Mutating a nanobody against an XRE family transcriptional regulator

The target, an XRE family transcriptional regulator: MAEVRVKLLEVMAKKRIRYVRDLAKMTNLSPTVLYDLVNDKKRSIRLDTIARLCEALDCEIEELIEIKKDNKV

The starting nanobody: QVQLQESGGGLVQAGGSLRLSCAASGSTEIPDYSGWYRQAPGKEREFVAAIYRGGSTYYADSVKGRFTISRDNAKNTVYLQMNSLKPEDTAVYYCAVFYPNYGGAFYWGQGTQVTVSS

Backbone model:
């Protein structure tokens, strides 16, 4: 089974973003949406949310989203 | 105010092991996310490992099978066990924790140097 991971925390760390509220202002997204994305329990993300994050953070989609196909071991 | 203190870095020969610790003080809160990042001279900071409150762990491909992240909530400390060290693991290692209260915030340590000689 393939795995999907949202790497928002890695991007925040790279861009030195300390507060979720600052990221919310940069992206025009609610802090609640952003907080849920930093929790690894989320398995879905809206495409327009992806676009806002990549634009505001000046990053490529593969820096934000990782898909790994399930190979044994 | 939350303060993070890294320890356990140093000089080690290739193939050796080190255990890094990052102790938090100034809060009894359990973080939602604890992670280790590293930065070698002339390179961008890179993700090494993370552990979430629920126990899920993630690793960069370059360290999978060699490094293990863990957390002791009673001591408010996150650890990174580094085995089978290679010269390319040489870097300053930083811990970072994310606390959900008060709108959510990251805190960073000052870093600890790890040097792996061949």
């Amino acid at each position: 089974m393939a795995e999907v991971r949202v790497k928002l925390l890695e991007v925040m760390a790279k861009k030195r973003i300390r507060y979720v509220r600052d990221l919310a202002k940069m992206t025009n997204l609610s802090p609640t949406v952003l907080y849920d994305l930093v929790n690894d329990k989320k398995r879905s993300i809206r495409l327009d949310t992806i676009a806002r994050l990549c634009e505001a953070l000046d990053c490529e989609i593969e820096e934000l989203i990782e898909i790994k196909k399930d190979n044994k071991v | 105010q939350v303060q993070l203190q890294e320890s356990g870095g140093g000089l080690v020969q290739a193939g050796g092991s080190l255990r890094l610790s990052c102790a938090a003080s100034g809060s009894t809160e359990i973080p939602d996310y604890s992670g280790w990042y590293r930065q070698a001279p002339g390179k961008e900071r890179e993700f090494v490992a993370a552990i979430y409150r629920g126990g899920s762990t993630y690793y960069a491909d370059s360290v999978k099978g060699r490094f293990t992240i863990s957390r002791d909530n009673a001591k408010n400390t996150v650890y990174l066990q580094m085995n089978s060290l290679k010269p390319e693991d040489t870097a300053v290692y930083y811990c970072a924790v994310f606390y959900p209260n008060y709108g959510g915030a990251f805190y960073w340590g000052q870093g600890t140097q790890v040097t792996v000689s061949s």

Residues are numbered sequentially along each chain, without an antibody numbering scheme. All structures and binding changes described here are computational predictions, not experimental observations.

The site combined helical target residues (L9, E10, M12, A13, K14, V20, Y35, V38 and N39) with a loop running from R16 to Y19. In the starting design, the nanobody's CDR3 lay along that loop, with G104 and F106 hydrogen-bonded backbone to backbone with the target's V20 and R18. The nanobody's Y33, Y52 and F106 rested on the target's L9, and framework residues Y37, F47 and W108 covered its E10 and A13. This design was the first lead, and each mutant was made from the current lead and compared with it.

With I30→E + G104→Y + A105→R, predicted binding was reduced. In CDR3, Y104 kept the backbone bond to the target's V20 and added packing on V20 and Y35. R105 hydrogen-bonded to the target's Y19 but brought positive charge near its R18, while CDR1 position 30 made no lasting contact in either form. Losses elsewhere, including the salt bridge from the nanobody's D61 to the target's K68, may have outweighed the gains.

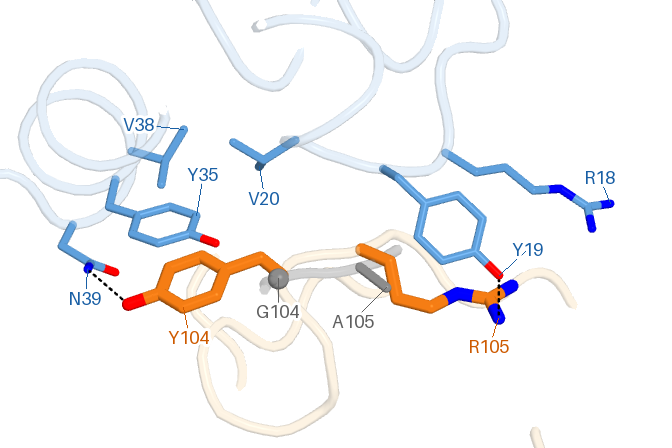
G104→Y and A105→R with the target's R18, Y19, V20 and Y35, showing old side chains in gray, new ones in orange and target residues in blue. In every panel, a dashed line is a polar contact in that particular model; the text counts only contacts that most of the models share.

The CDR3 mutant P100→F + G104→F + F106→I was predicted to diminish binding sharply, and it could not be placed reliably on the target. P100 had rested on the target's Y35, and F106 on its L9 and M12. A smaller, branched isoleucine might cover those poorly, though any of the mutations could have been responsible.

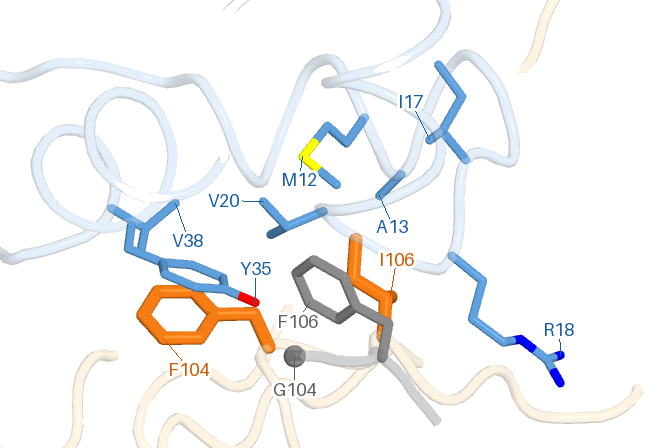
F106→I and G104→F with the target's M12, R18, V20 and Y35.

Y58→W + G103→L + Y107→F made the modelled interaction weaker. In CDR2, W58 extended the old contact with the target's R5 to E3 and K68, while CDR3 positions 103 and 107 only grazed the target before and after. These contacts did not explain the decline, and the starting design remained the current lead.

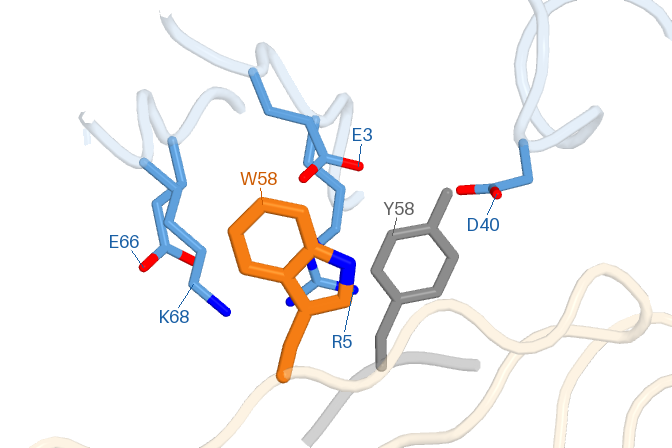
Y58→W with the target's E3, R5 and K68.

For F98→M + G103→K + G104→Y, all in CDR3, predicted binding was improved. Y104 packed on the target's V20, Y35 and V38, the patch F98 had covered, while M98 lay against L9. K103 rested on the target's Y19, although near the like-charged R21. A ring can bury surface that glycine cannot, but Y104 had also appeared in a losing mutant, so its neighbors probably mattered. This became the current lead.

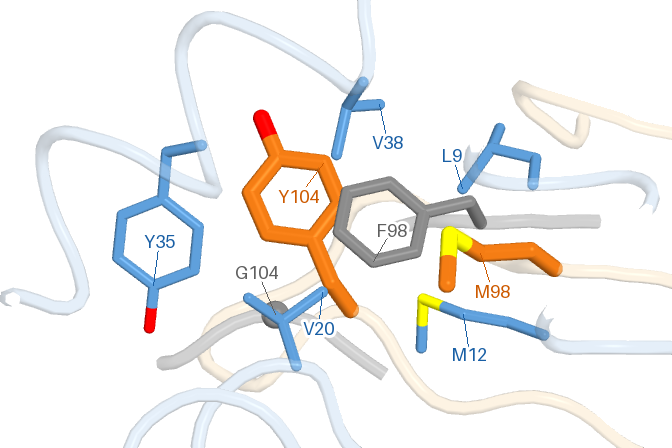
G104→Y and F98→M with the target's L9, V20, Y35 and V38.

S56→T + K103→R was predicted to be very harmful and left the binding pose uncertain. In CDR2, S56 had hydrogen-bonded to the target's D40 and K41. Threonine's extra methyl might disturb that geometry, or arginine might sit badly beside the target's R21, but neither idea could be checked without a pose.

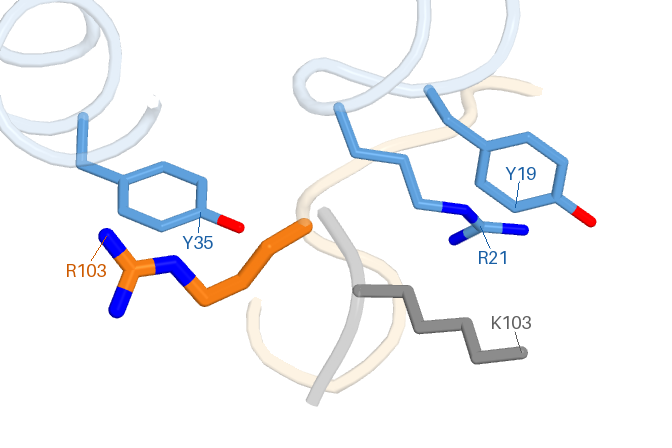
K103→R, laid onto the earlier design's pose, with the target's Y19, R21 and Y35.

With Y58→T + A105→S, the modelled interaction became much weaker, again without a trustworthy pose. Y58 had packed on the target's R5 and hydrogen-bonded to its D40, and A105 had touched its Y19. Threonine was probably too short to take over tyrosine's roles, though the serine may also have contributed.

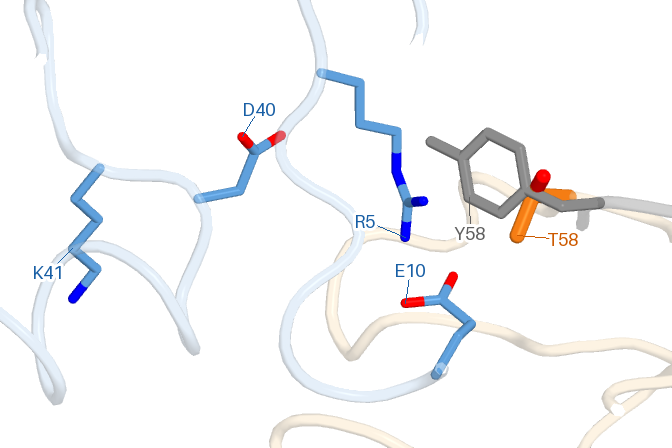
Y58→T with the target's R5 and D40.

Y33→W + F106→V + Y107→F greatly reduced predicted binding, and no convincing complex emerged. In CDR1, Y33 had lain on the target's L9 and E10, while F106 had spanned L9, M12, A13 and R18. Valine could hardly fill that space, and tryptophan may have crowded position 33. Y107 had only brushed the target.

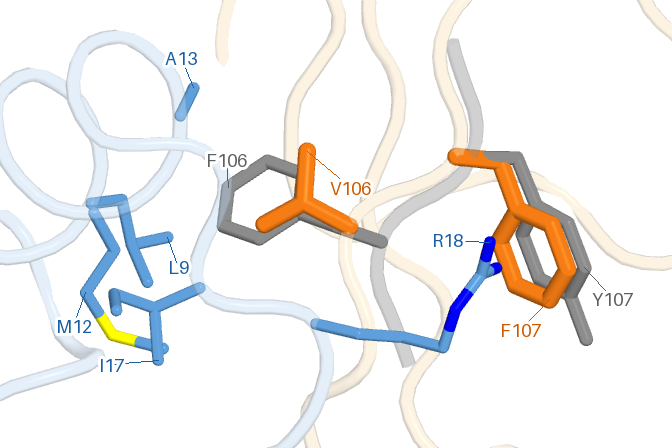
F106→V and Y107→F, laid onto the earlier design's pose, with the target's L9, M12, A13 and R18.

Y33→F + M98→F was predicted to boost binding. F33 kept tyrosine's packing on the target's L9 and E10, and the restored F98 reached V20 and V38 as well as L9. The nanobody's Y52 gained a hydrogen bond to the target's E10, and its Y104 gained one to N39, while CDR2 let go of D40. Rings at both 98 and 104 plausibly covered the hydrophobic patch more fully. Both mutations were carried forward.

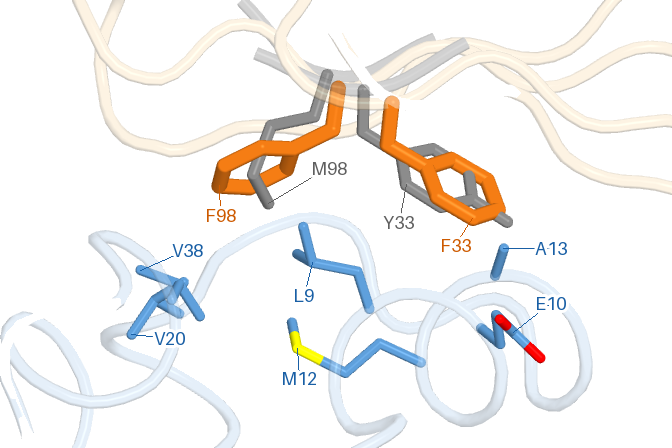
M98→F and Y33→F with the target's L9, E10, V20 and V38.

Under F33→M + Y58→W + A96→L, predicted binding fell steeply. M33 held the target's L9 but lost E10, and W58 held R5 but lost K68. L96, at the base of CDR3, touched the target's A13 as faintly as alanine had, yet the framework's W108 lost its hold on A13 and I17. The larger leucine may have displaced it.

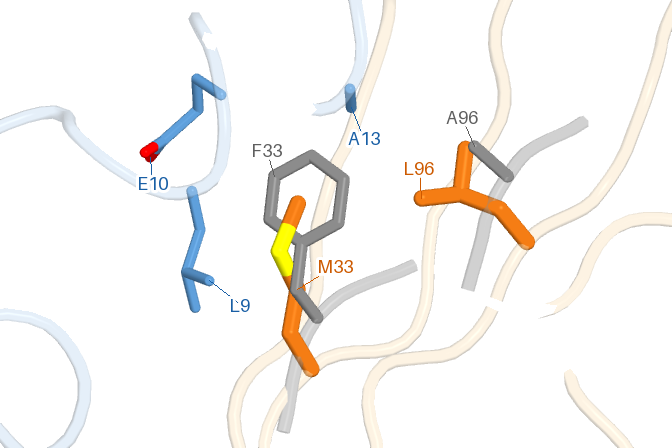
F33→M and A96→L with the target's L9, E10 and A13.

F33→Y + F98→S + Y104→A was predicted to be strongly harmful, with no dependable pose. The mutant removed both rings that had covered the target's V20 and V38, along with Y104's hydrogen bond to N39. Serine and alanine would presumably leave that nonpolar patch poorly filled.

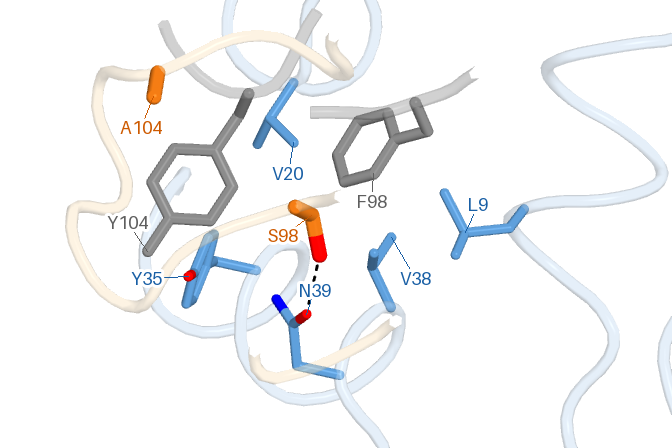
Y104→A and F98→S with the target's L9, V20, V38 and N39.

D32→F + Y102→D + A105→R made the modelled interaction stronger. In CDR1, F32 packed on the target's L9, where aspartate had made no lasting contact. R105 packed on the target's R18 and Y19 and hydrogen-bonded to Y19, despite R18's like charge, while F106 lost a hydrogen bond to R18. CDR3 position 102 stayed out of steady contact. Since R105 had made similar contacts in the first mutant, the added cover on L9 may have made the difference. This became the current lead.

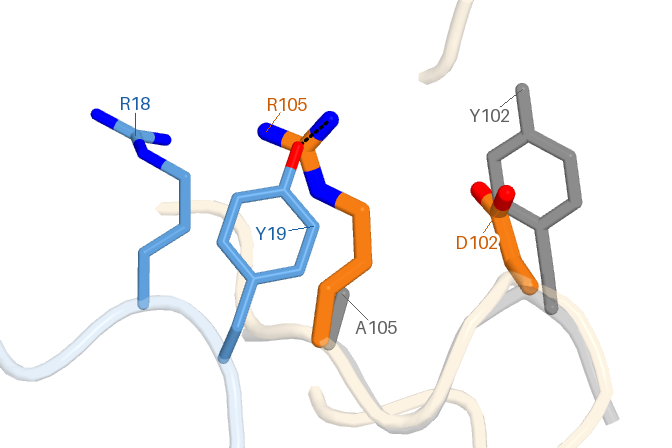
A105→R and Y102→D with the target's R18 and Y19.

Restoring starting residues through F33→Y + Y104→G + R105→A was predicted to diminish binding greatly. Y33 touched the same residues as F33. G104 kept the backbone bond to the target's V20 but lost the side-chain contacts with V20, Y35, V38 and N39, and A105 kept only packing on Y19. F106 regained its hydrogen bond to R18, but backbone bonding apparently could not replace the missing side chains.

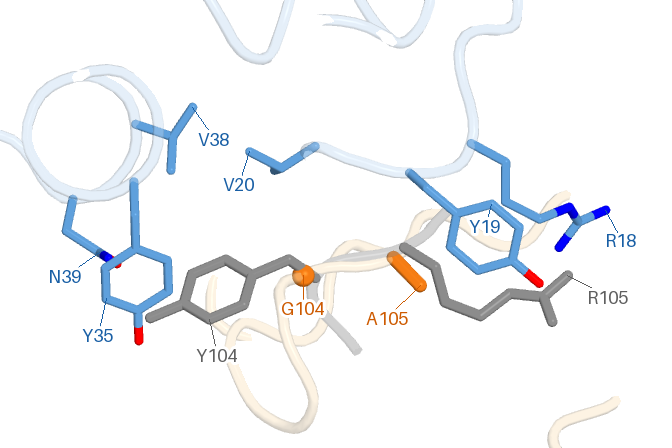
Y104→G and R105→A with the target's R18, Y19, V20, Y35, V38 and N39.

With F33→W + F98→H, predicted binding was much reduced and the nanobody's placement was doubtful. Both phenylalanines had touched the target's L9. Histidine is polar for a site lined by L9, V20 and V38, and tryptophan at 33 had now appeared twice in mutants lacking a reliable pose, so either was suspect.

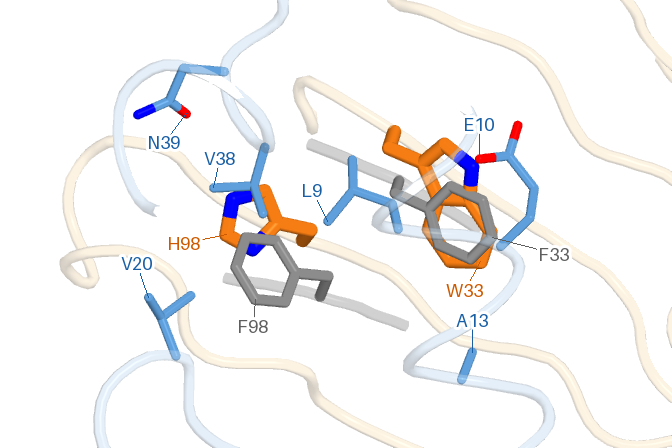
F98→H and F33→W with the target's L9, E10, V20 and V38.

F33→Y + K103→Y + R105→A left the modelled interaction far weaker. Y33 again kept its contacts, but Y103 barely reached the target's Y19, on which lysine had packed, and A105 gave up the R18 packing and the Y19 hydrogen bond. A looser grip on this loop was a plausible cause, though the hydroxyl at 33 may also have been costly.

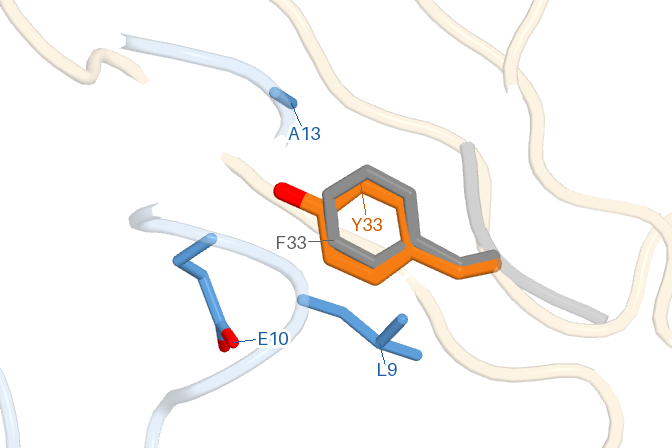
F33→Y with the target's L9, E10 and A13.

F32→M + A50→R was predicted to be very harmful, and no pose could be trusted. F32 had covered the target's L9, and CDR2's small A50 had packed against its E10. Arginine could in principle pair with that glutamate, but there may have been too little room for it.

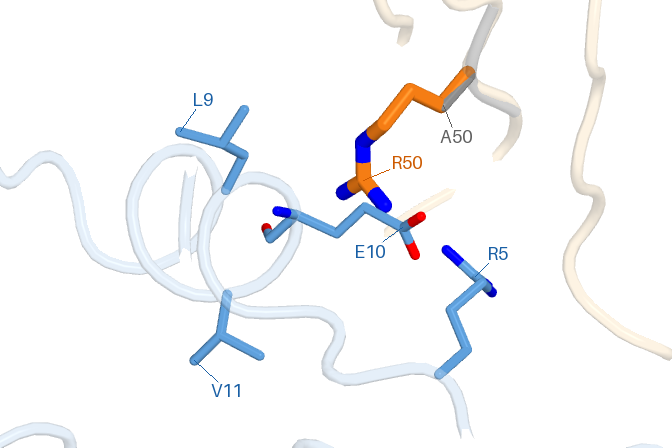
A50→R, laid onto the earlier design's pose, with the target's R5, L9 and E10.

The CDR3 pair P100→R + K103→G was predicted to be helpful. R100 hydrogen-bonded to the target's N39, whereas proline had no lasting contact in the current lead. G103 only skimmed the target's Y19 and R21, so lysine's packing was evidently dispensable here. The new bond, or the removal of positive charge near R21, may explain the gain. Both mutations were kept.

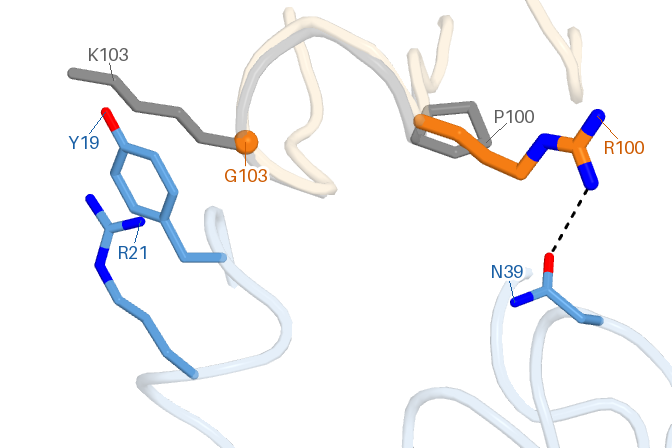
K103→G and P100→R with the target's Y19, R21 and N39.

That mutant was the best overall, with a confidently modelled interface and far better predicted binding than the start. It carried D32→F + Y33→F + P100→R + Y102→D + G104→Y + A105→R.

The final nanobody: QVQLQESGGGLVQAGGSLRLSCAASGSTEIPFFSGWYRQAPGKEREFVAAIYRGGSTYYADSVKGRFTISRDNAKNTVYLQMNSLKPEDTAVYYCAVFYRNDGYRFYWGQGTQVTVSS

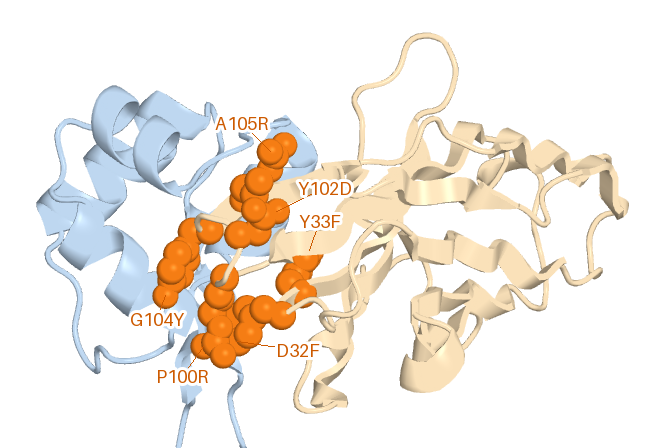
The whole final complex, with the target in pale blue, the nanobody in pale orange and the side chains that differ from the start as orange spheres.

The predictions favor an aromatic core against this target: phenylalanines at nanobody positions 32, 33, 98 and 106 around the target's L9, and tyrosine at 104 covering V20, Y35 and V38 while bonding to N39. They favor CDR3 backbone pairing with the target's R18 and V20, and long hydrogen-bonding side chains at the rim, with R100 reaching N39 and R105 reaching Y19. In support, the nanobody's Y52 meets the target's E10, Y58 meets R5, and W108 meets A13 and the adjoining loop.

The predictions argue against small or polar residues at 98, small ones at 104, branched aliphatics at 106, tryptophan at 33, replacing Y58, and added bulk at 50 or 96. Because mutations always came in groups, each preference is an inference from combinations.